User: The target is the TRASH transcription regulator C-terminal archaeal domain-containing protein from Planctomycetota.

Target sequence: MPPQAVAQQQTMTHQPAVASSGGVINHKLCPVMGEPLGSMGDPVPVTVGGETLFVCCRGCVKKVKADPAKYFAIARNE

Starting nanobody, numbered sequentially: QVQLQESGGGLVQAGGSLRLSCAAAGRTDDIEAMGWFRQAPGKEREFVGTMNLDSGATYYADSVKGRFIISRDNAKNTVYLQMNSLKPEDTAVYYCAAGEHYRTRESYYDYWGQGTQVTVSS

Predicted starting complex, target first:
């Protein structure tokens, strides 16, 4: 979920369990390619089951959606 | 199922220019990138540059940055490589490639043209 409550979202870190508002995993490498995010353009977010990871290109989105458990585990364990 | 056809290769003097074209046909809806690789005699094929077909962004190898420009037509089924300030070191067979990933490694490109020879004389 996105963030949602009012006005609140850029500076907001304010609400209940940080984990739900921070369903975004912090990682620096594309879990599909192993290459640095941002090296050839803005990272692309992929959200599955309330969690979000980032990939380096649109082609990687398809791979993550085909096997989310694998790639979310890679992103978490970076 | 993508077919790629290069054209525009030839012989040119150092300092000159050439424009290569690559026309794509077939099912292109999954193609994120079209780019160029080259292979000089006795050397491995190397990345030259590529274009993100969604955004139009381009990325180049250091050896050609500032001299080569990738562009496309409005239909986005043809990509061009404008090669300026050519050097004898640019002599190679140039290949058009297409793939699902906007990246630089040739393993990410599934479709390849036949290649077109560019020869730069000193």
């Amino acid at each position: 979920m996105p963030p949602q409550a009012v006005a609140q979202q850029q500076t907001m870190t304010h609400q209940p369990a940080v984990a739900s508002s921070g369903g975004v995993i912090n990682h620096k490498l594309c879990p599909v390619m192993g290459e640095p995010l941002g090296s050839m353009g803005d990272p692309v977010p992929v959200t599955v089951g309330g969690e979000t990871l980032f990939v380096c290109c649109r082609g990687c989105v398809k791979k993550v959606k085909a096997d989310p458990a694998k790639y979310f585990a890679i992103a978490r364990n970076e | 199922q993508v077919q790629l056809q290069e054209s525009g290769g030839g012989l040119v003097q150092a300092g000159g220019s050439l424009r290569l074209s690559c026309a794509a046909a077939g099912r292109t809806d999954d193609i994120e990138a079209m780019g160029w690789f080259r292979q000089a005699p006795g050397k491995e094929r190397e990345f030259v540059g590529t274009m993100n077909l969604d955004s139009g962004a381009t990325y180049y190898a250091d050896s050609v940055k500032g001299r080569f420009i990738i562009s496309r037509d409005n239909a986005k089924n043809t990509v061009y490589l404008q090669m300026n300030s050519l050097k004898p070191e640019d002599t190679a067979v140039y290949y058009c490639a297409a793939g699902e990933h906007y990246r630089t490694r040739e393993s990410y490109y599934d479709y390849w043209g036949q290649g077109t020879q560019v020869t730069v004389s000193s």

All structures and binding outcomes here are computed predictions, not assay measurements.

In the first trial, would the E32V, R103G, T104P variant outcompete this starting design, our reference?

Reply: No, it is predicted to lose. Binder Glu32 originally hydrogen-bonds to the target's Arg58 backbone, Arg103 pairs with target Glu35, and Thr104 touches target Met40. The variant has no reliable pose; adjacent glycine and proline may distort CDR3. The reference stays until something beats it.

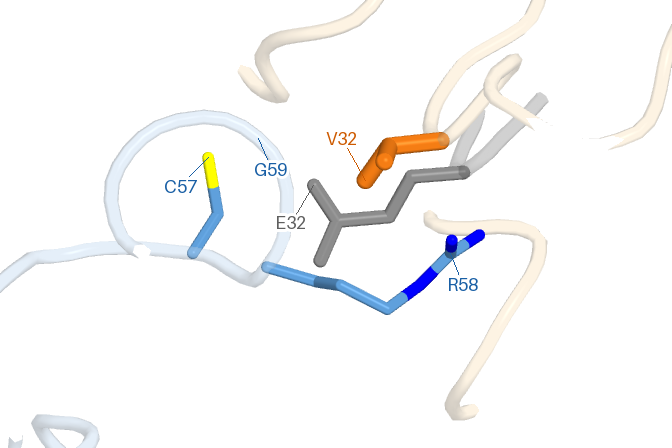
E32V is shown beside target Cys57, Arg58 and Gly59, with the old side chain gray, the new orange and target residues blue. Here and below, any dashes link polar atoms that lie close in one sampled model; the description keeps to bonds found in a majority of the models.

User: Should I expect D30N with R105P to leave binding intact?

Reply: No, expect much weaker binding. Binder Asp30 forms a salt bridge with target Lys62, while Arg105 grazes target Glu35. The new contacts are uncertain, but asparagine lacks the bridge's charge and proline could strain the loop.

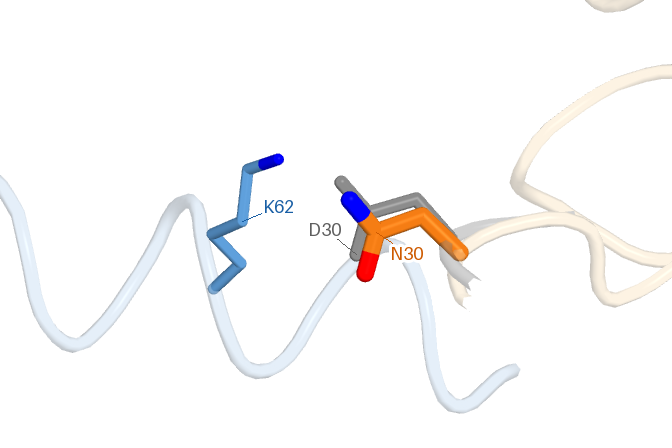
D30N is overlaid on the reference pose near target Lys62.

User: Could E32F with H101V cost the binder some grip?

Reply: Yes, the predicted grip loosens greatly, leaving no dependable pose. Binder Glu32 lies against target Cys57 and Arg58, and His101 against target Met33, Cys57, Gly59 and Cys60. Phenylalanine may crowd the first site while valine underfills the second.

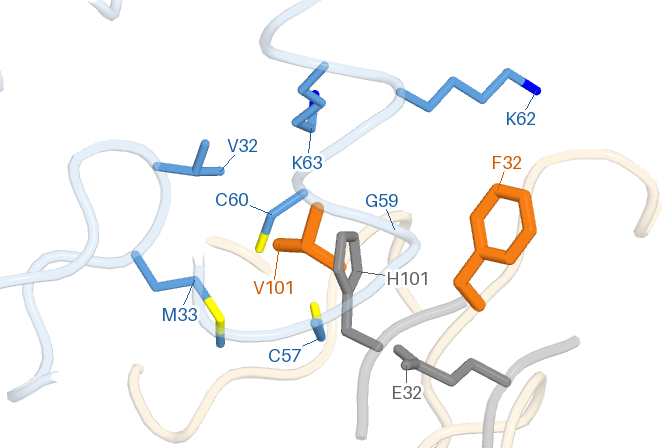
H101V and E32F appear with target Met33, Cys57, Gly59 and Cys60.

User: What verdict would you give R103P with T104G?

Reply: Very unfavourable; predicted binding drops sharply. Both original residues touch target Met40, and binder Arg103 also hydrogen-bonds to target Ser39. The replacements cannot be placed confidently; rigid proline beside flexible glycine may again upset CDR3.

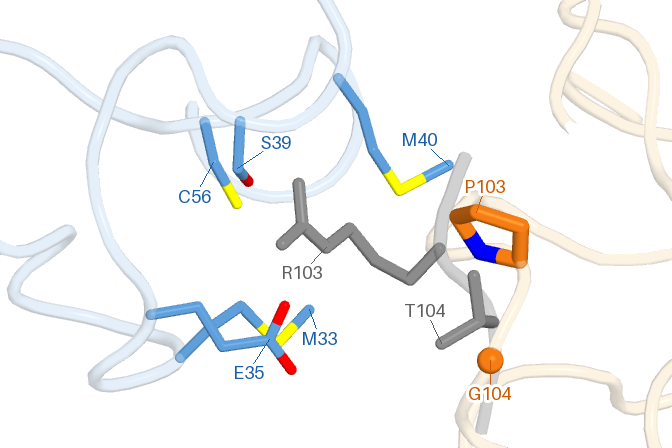
R103P and T104G are overlaid on the reference pose near target Glu35, Ser39 and Met40.

User: What happens if we go with D29Q and E32D?

Reply: Predicted binding weakens. Binder Asp29 only brushes target Arg58, whereas Glu32 bonds to that residue's backbone. Shorter aspartate might keep a charge there without reaching its partner, though the pose is unresolved.

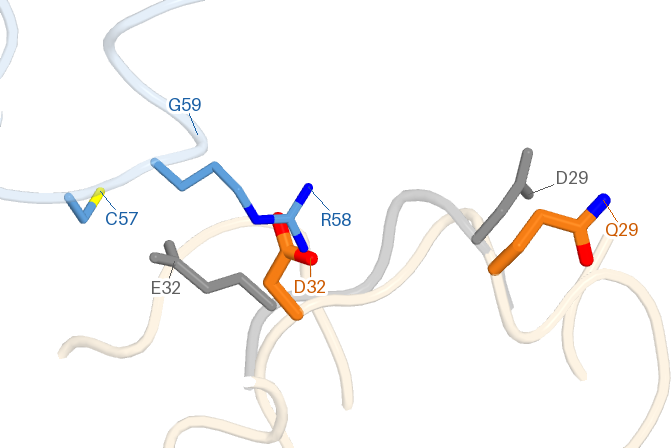
E32D and D29Q are overlaid on the reference pose near target Cys57, Arg58 and Gly59.

User: Would Y59M with R103H outcompete the reference?

Reply: No, it is expected to lose heavily. Binder Tyr59 and Arg103 both rest against target Met40. Flexible methionine and shorter histidine may cover it less well, but no trustworthy pose shows this.

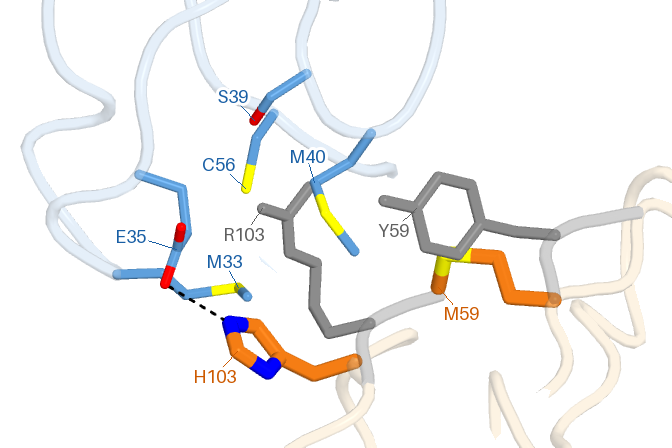
R103H and Y59M appear with target Glu35, Ser39 and Met40.

User: Would Y59L, E100V and R103Y leave binding intact, or alter it?

Reply: They are predicted to worsen it greatly, and the pose becomes uncertain. Binder Glu100 and Arg103 give up the charges that pair with target Lys62 and Glu35, respectively, while Tyr59's ring disappears from beside target Met40. These losses may add up.

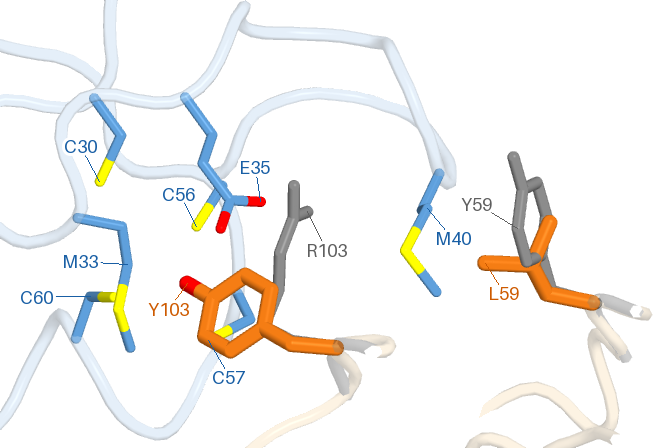
R103Y and Y59L are overlaid on the reference pose near target Met33, Glu35 and Met40.

User: Could I31S with Y59L cost some grip?

Reply: Yes, the modelled grip loosens markedly, with no clear pose. Binder Ile31 bonds to target Arg58 through its backbone, which serine could also do. Losing Tyr59's ring against target Met40 is a plausible cause, though not an isolated one.

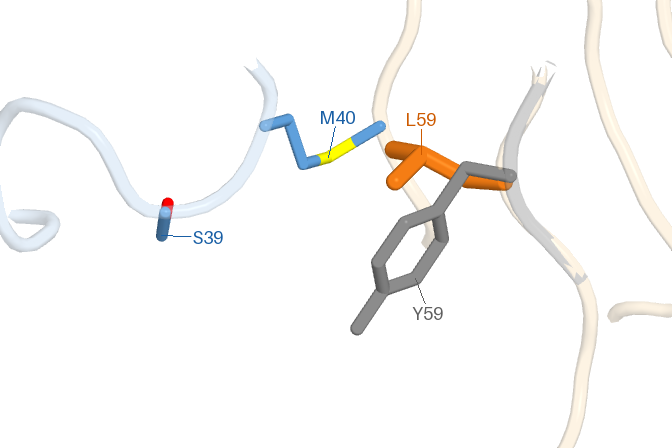
Y59L is overlaid on the reference pose near target Ser39 and Met40.

User: What is your verdict on R103V with T104L?

Reply: Unfavourable; computed binding goes down. Binder Arg103 reaches target Glu35 and Ser39, and Thr104 meets target Met40. The new arrangement is uncertain, but two hydrophobic side chains may suit this partly polar patch poorly.

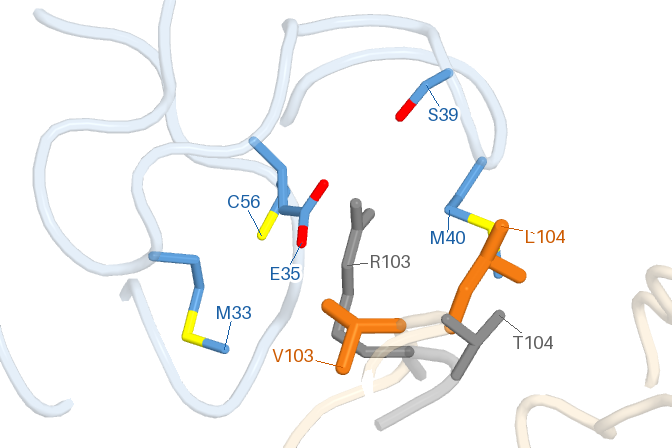
R103V and T104L appear with target Glu35, Ser39 and Met40.

User: What happens with H101F, R103S and T104H?

Reply: Predicted binding improves greatly, and this becomes the reference. Binder Phe101 keeps histidine's contacts with target Met33, Cys57, Gly59 and Cys60 and adds Lys63; its larger, nonpolar ring probably suits this sulfur-rich patch. Binder Ser103 touches target Met33, abandoning arginine's bonds to Glu35 and Ser39, but binder His104 now hydrogen-bonds to that glutamate.

Elsewhere, binder Tyr102 gains contact with target Cys57 and a hydrogen bond to the Met40 backbone, while binder Ile31 loses its bond to target Arg58. No single change can take the credit.

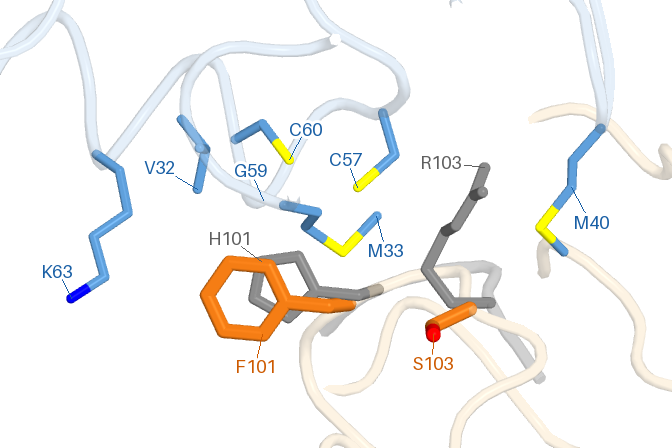
H101F and R103S appear with target Met33, Cys57, Gly59, Cys60 and Lys63.

User: Would T50L with F101S outcompete this new reference?

Reply: No, it is predicted to fall far behind, without a settled pose. Small, polar serine probably cannot replace binder Phe101 against target Met33 and the cysteines. Binder Thr50 only skims target Met40, and leucine might crowd that spot.

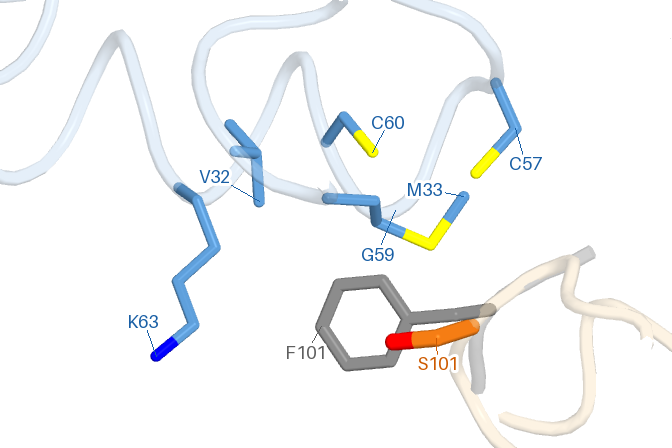
F101S is overlaid on the reference pose near target Met33, Cys57 and Cys60.

User: Should I expect E32F with Y59L to preserve binding?

Reply: No, expect a large decline. Phenylalanine cannot make binder Glu32's hydrogen bonds to the target backbone at Arg58 and Gly59, and may be too bulky. Leucine also removes the ring beside target Met40. No reliable pose separates these effects.

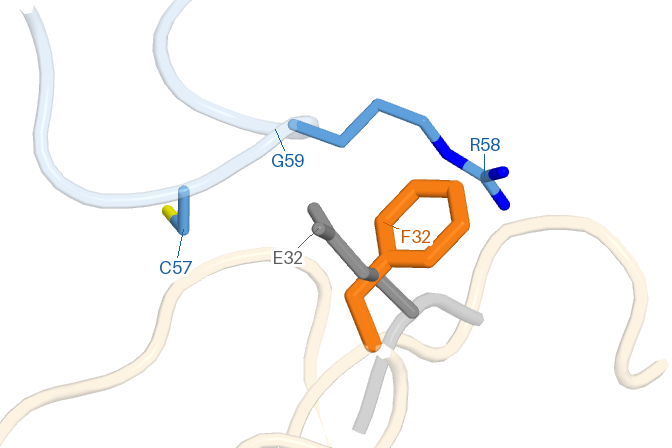
E32F appears with target Cys57, Arg58 and Gly59.

User: Could E32V with S55T cost some grip?

Reply: No, the predicted grip tightens greatly, and both changes join the reference. Binder Val32 loses glutamate's hydrogen bonds but still rests against target Cys57 and Arg58, while binder Asp29 and Ile31 gain backbone hydrogen bonds to that arginine. Compact, uncharged valine may let CDR1 settle better.

Binder position 55 has no stable target contact before or after, so E32V is the likelier contributor, although not tested alone. The first trial also contains it, showing that a losing combination need not condemn every member.

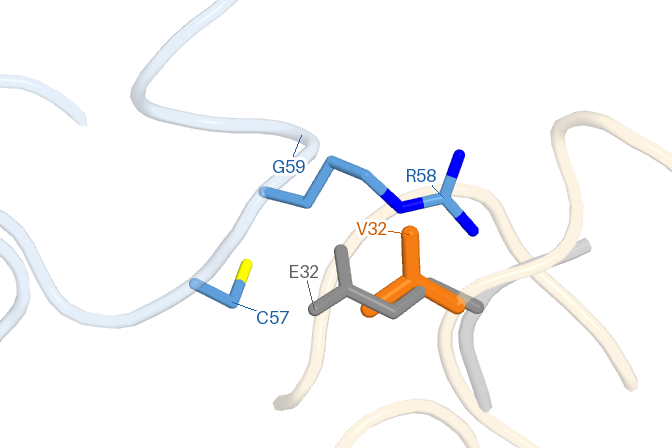
E32V appears with target Cys57, Arg58 and Gly59.

User: What verdict would you give Y59W with S103I?

Reply: Strongly unfavourable for predicted binding. Binder Trp59 still meets target Met40, Ile103 presses against target Met33, Glu35 and Met40, and Arg105 gains a bond to the target's Met33 backbone. However, binder Tyr102 and His104 lose their hydrogen bonds to target Met40 and Glu35. The added bulk may displace these neighbours.

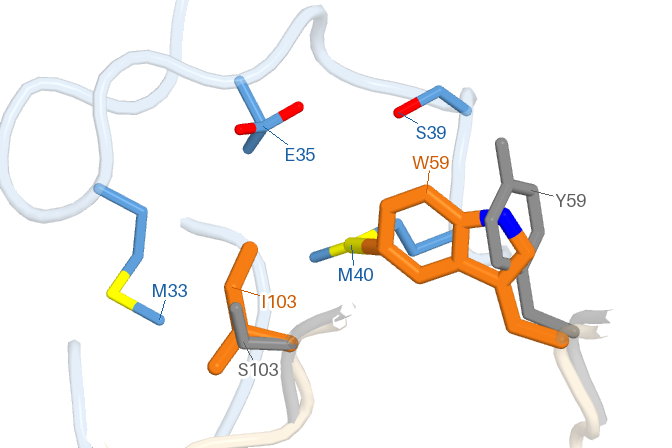
S103I and Y59W appear with target Met33, Glu35 and Met40.

User: What happens with F101L, S103F and Y108S?

Reply: Modelled binding gets much weaker. Binder Leu101 no longer reaches target Cys57, and Ser108 retains little of tyrosine's contact with target Met33. Binder Phe103 adds packing, but His104 again loses its bond to target Glu35, suggesting that position 103 is better kept small.

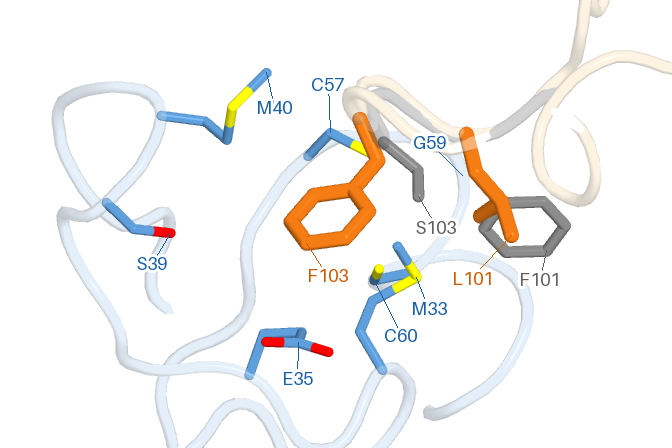
F101L and S103F appear with target Met33, Glu35, Met40 and Cys57.

User: Would V32Y, Y59L and Y108F outcompete the reference?

Reply: No, a heavy loss is predicted, with no convincing pose. Tyrosine may overfill binder Val32's place beside target Cys57 and Arg58. The other changes remove a ring beside target Met40 and a hydroxyl from the ring touching target Met33.

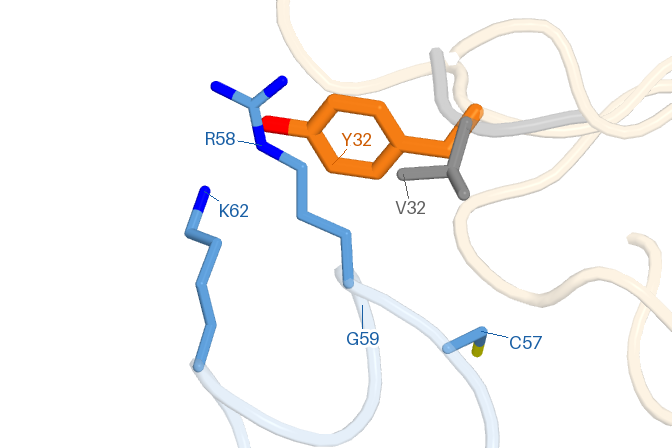
V32Y appears with target Cys57, Arg58, Gly59 and Lys62.

User: Would D30L, F101D and Y102R leave binding intact?

Reply: No, expect it to worsen severely. Binder Asp30's salt bridge to target Lys62 becomes impossible, and charges replace both rings touching target Cys57. The pose is uncertain, but burying those charges is probably costly.

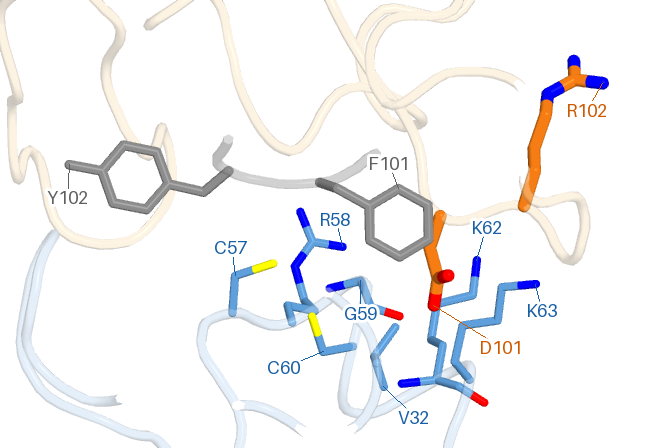
F101D and Y102R are overlaid on the reference pose near target Cys57, Gly59 and Cys60.

User: Could D30T, Y102W and H104A cost some grip?

Reply: Yes, the computed grip loosens greatly. Binder Thr30 only brushes target Lys62, Trp102 keeps tyrosine's packing but loses its bond to the target's Met40 backbone, and Ala104 cannot bond to target Glu35. Packing alone seems unable to replace these polar links.

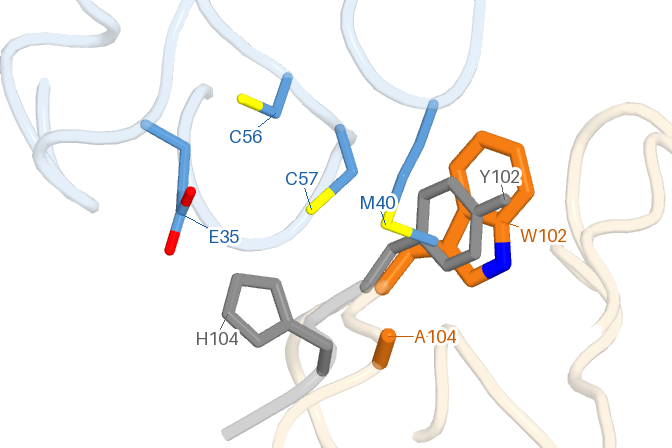
Y102W and H104A appear with target Glu35, Met40 and Cys57.

User: What is your verdict on T50L with Y59F?

Reply: Very unfavourable; predicted binding falls steeply. Binder Tyr59 leans on target Met40, which Thr50 scarcely reaches. Phenylalanine keeps the ring, so the missing hydroxyl or leucine's bulk may matter, but without a reliable pose the contacts cannot explain the loss.

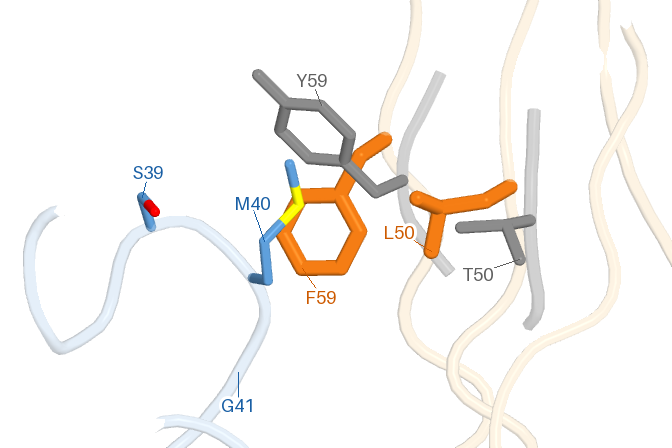
Y59F and T50L are overlaid on the reference pose near target Ser39, Met40 and Gly41.

User: Which design is best overall, and what does this target want?

Reply: The design carrying E32V, S55T, H101F, R103S and T104H is predicted to bind far better than the start, with a confidently modelled interface.

Final sequence: QVQLQESGGGLVQAGGSLRLSCAAAGRTDDIVAMGWFRQAPGKEREFVGTMNLDTGATYYADSVKGRFIISRDNAKNTVYLQMNSLKPEDTAVYYCAAGEFYSHRESYYDYWGQGTQVTVSS

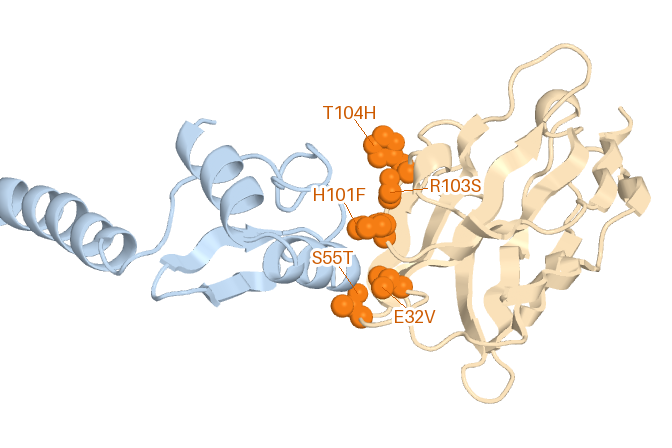
The final complex shows the target pale blue, the binder pale orange and side chains differing from the start as orange spheres.

The predictions favour aromatic binder residues over the target's methionines and cysteines: Phe101 against Met33, Cys57 and Cys60, Tyr59 and Tyr102 against Met40, and Tyr108 against Met33. Tyr102 also supplies a hydrogen bond to the target backbone.

Around these, they favour complementary polar groups: binder Asp30 and Asp54 pair with target Lys62 and Arg58, and binder His104 and Arg105 engage target Glu35. Compact binder Val32 and Ser103 appear to leave room for neighbouring hydrogen bonds, including those from the Asp29 and Ile31 backbones to target Arg58.

They disfavour bulk at binder positions 32, 50 and 103, small or charged residues at 101, prolines at 103 to 105, and replacing Tyr59. Every trial combines changes, so each preference remains an inference.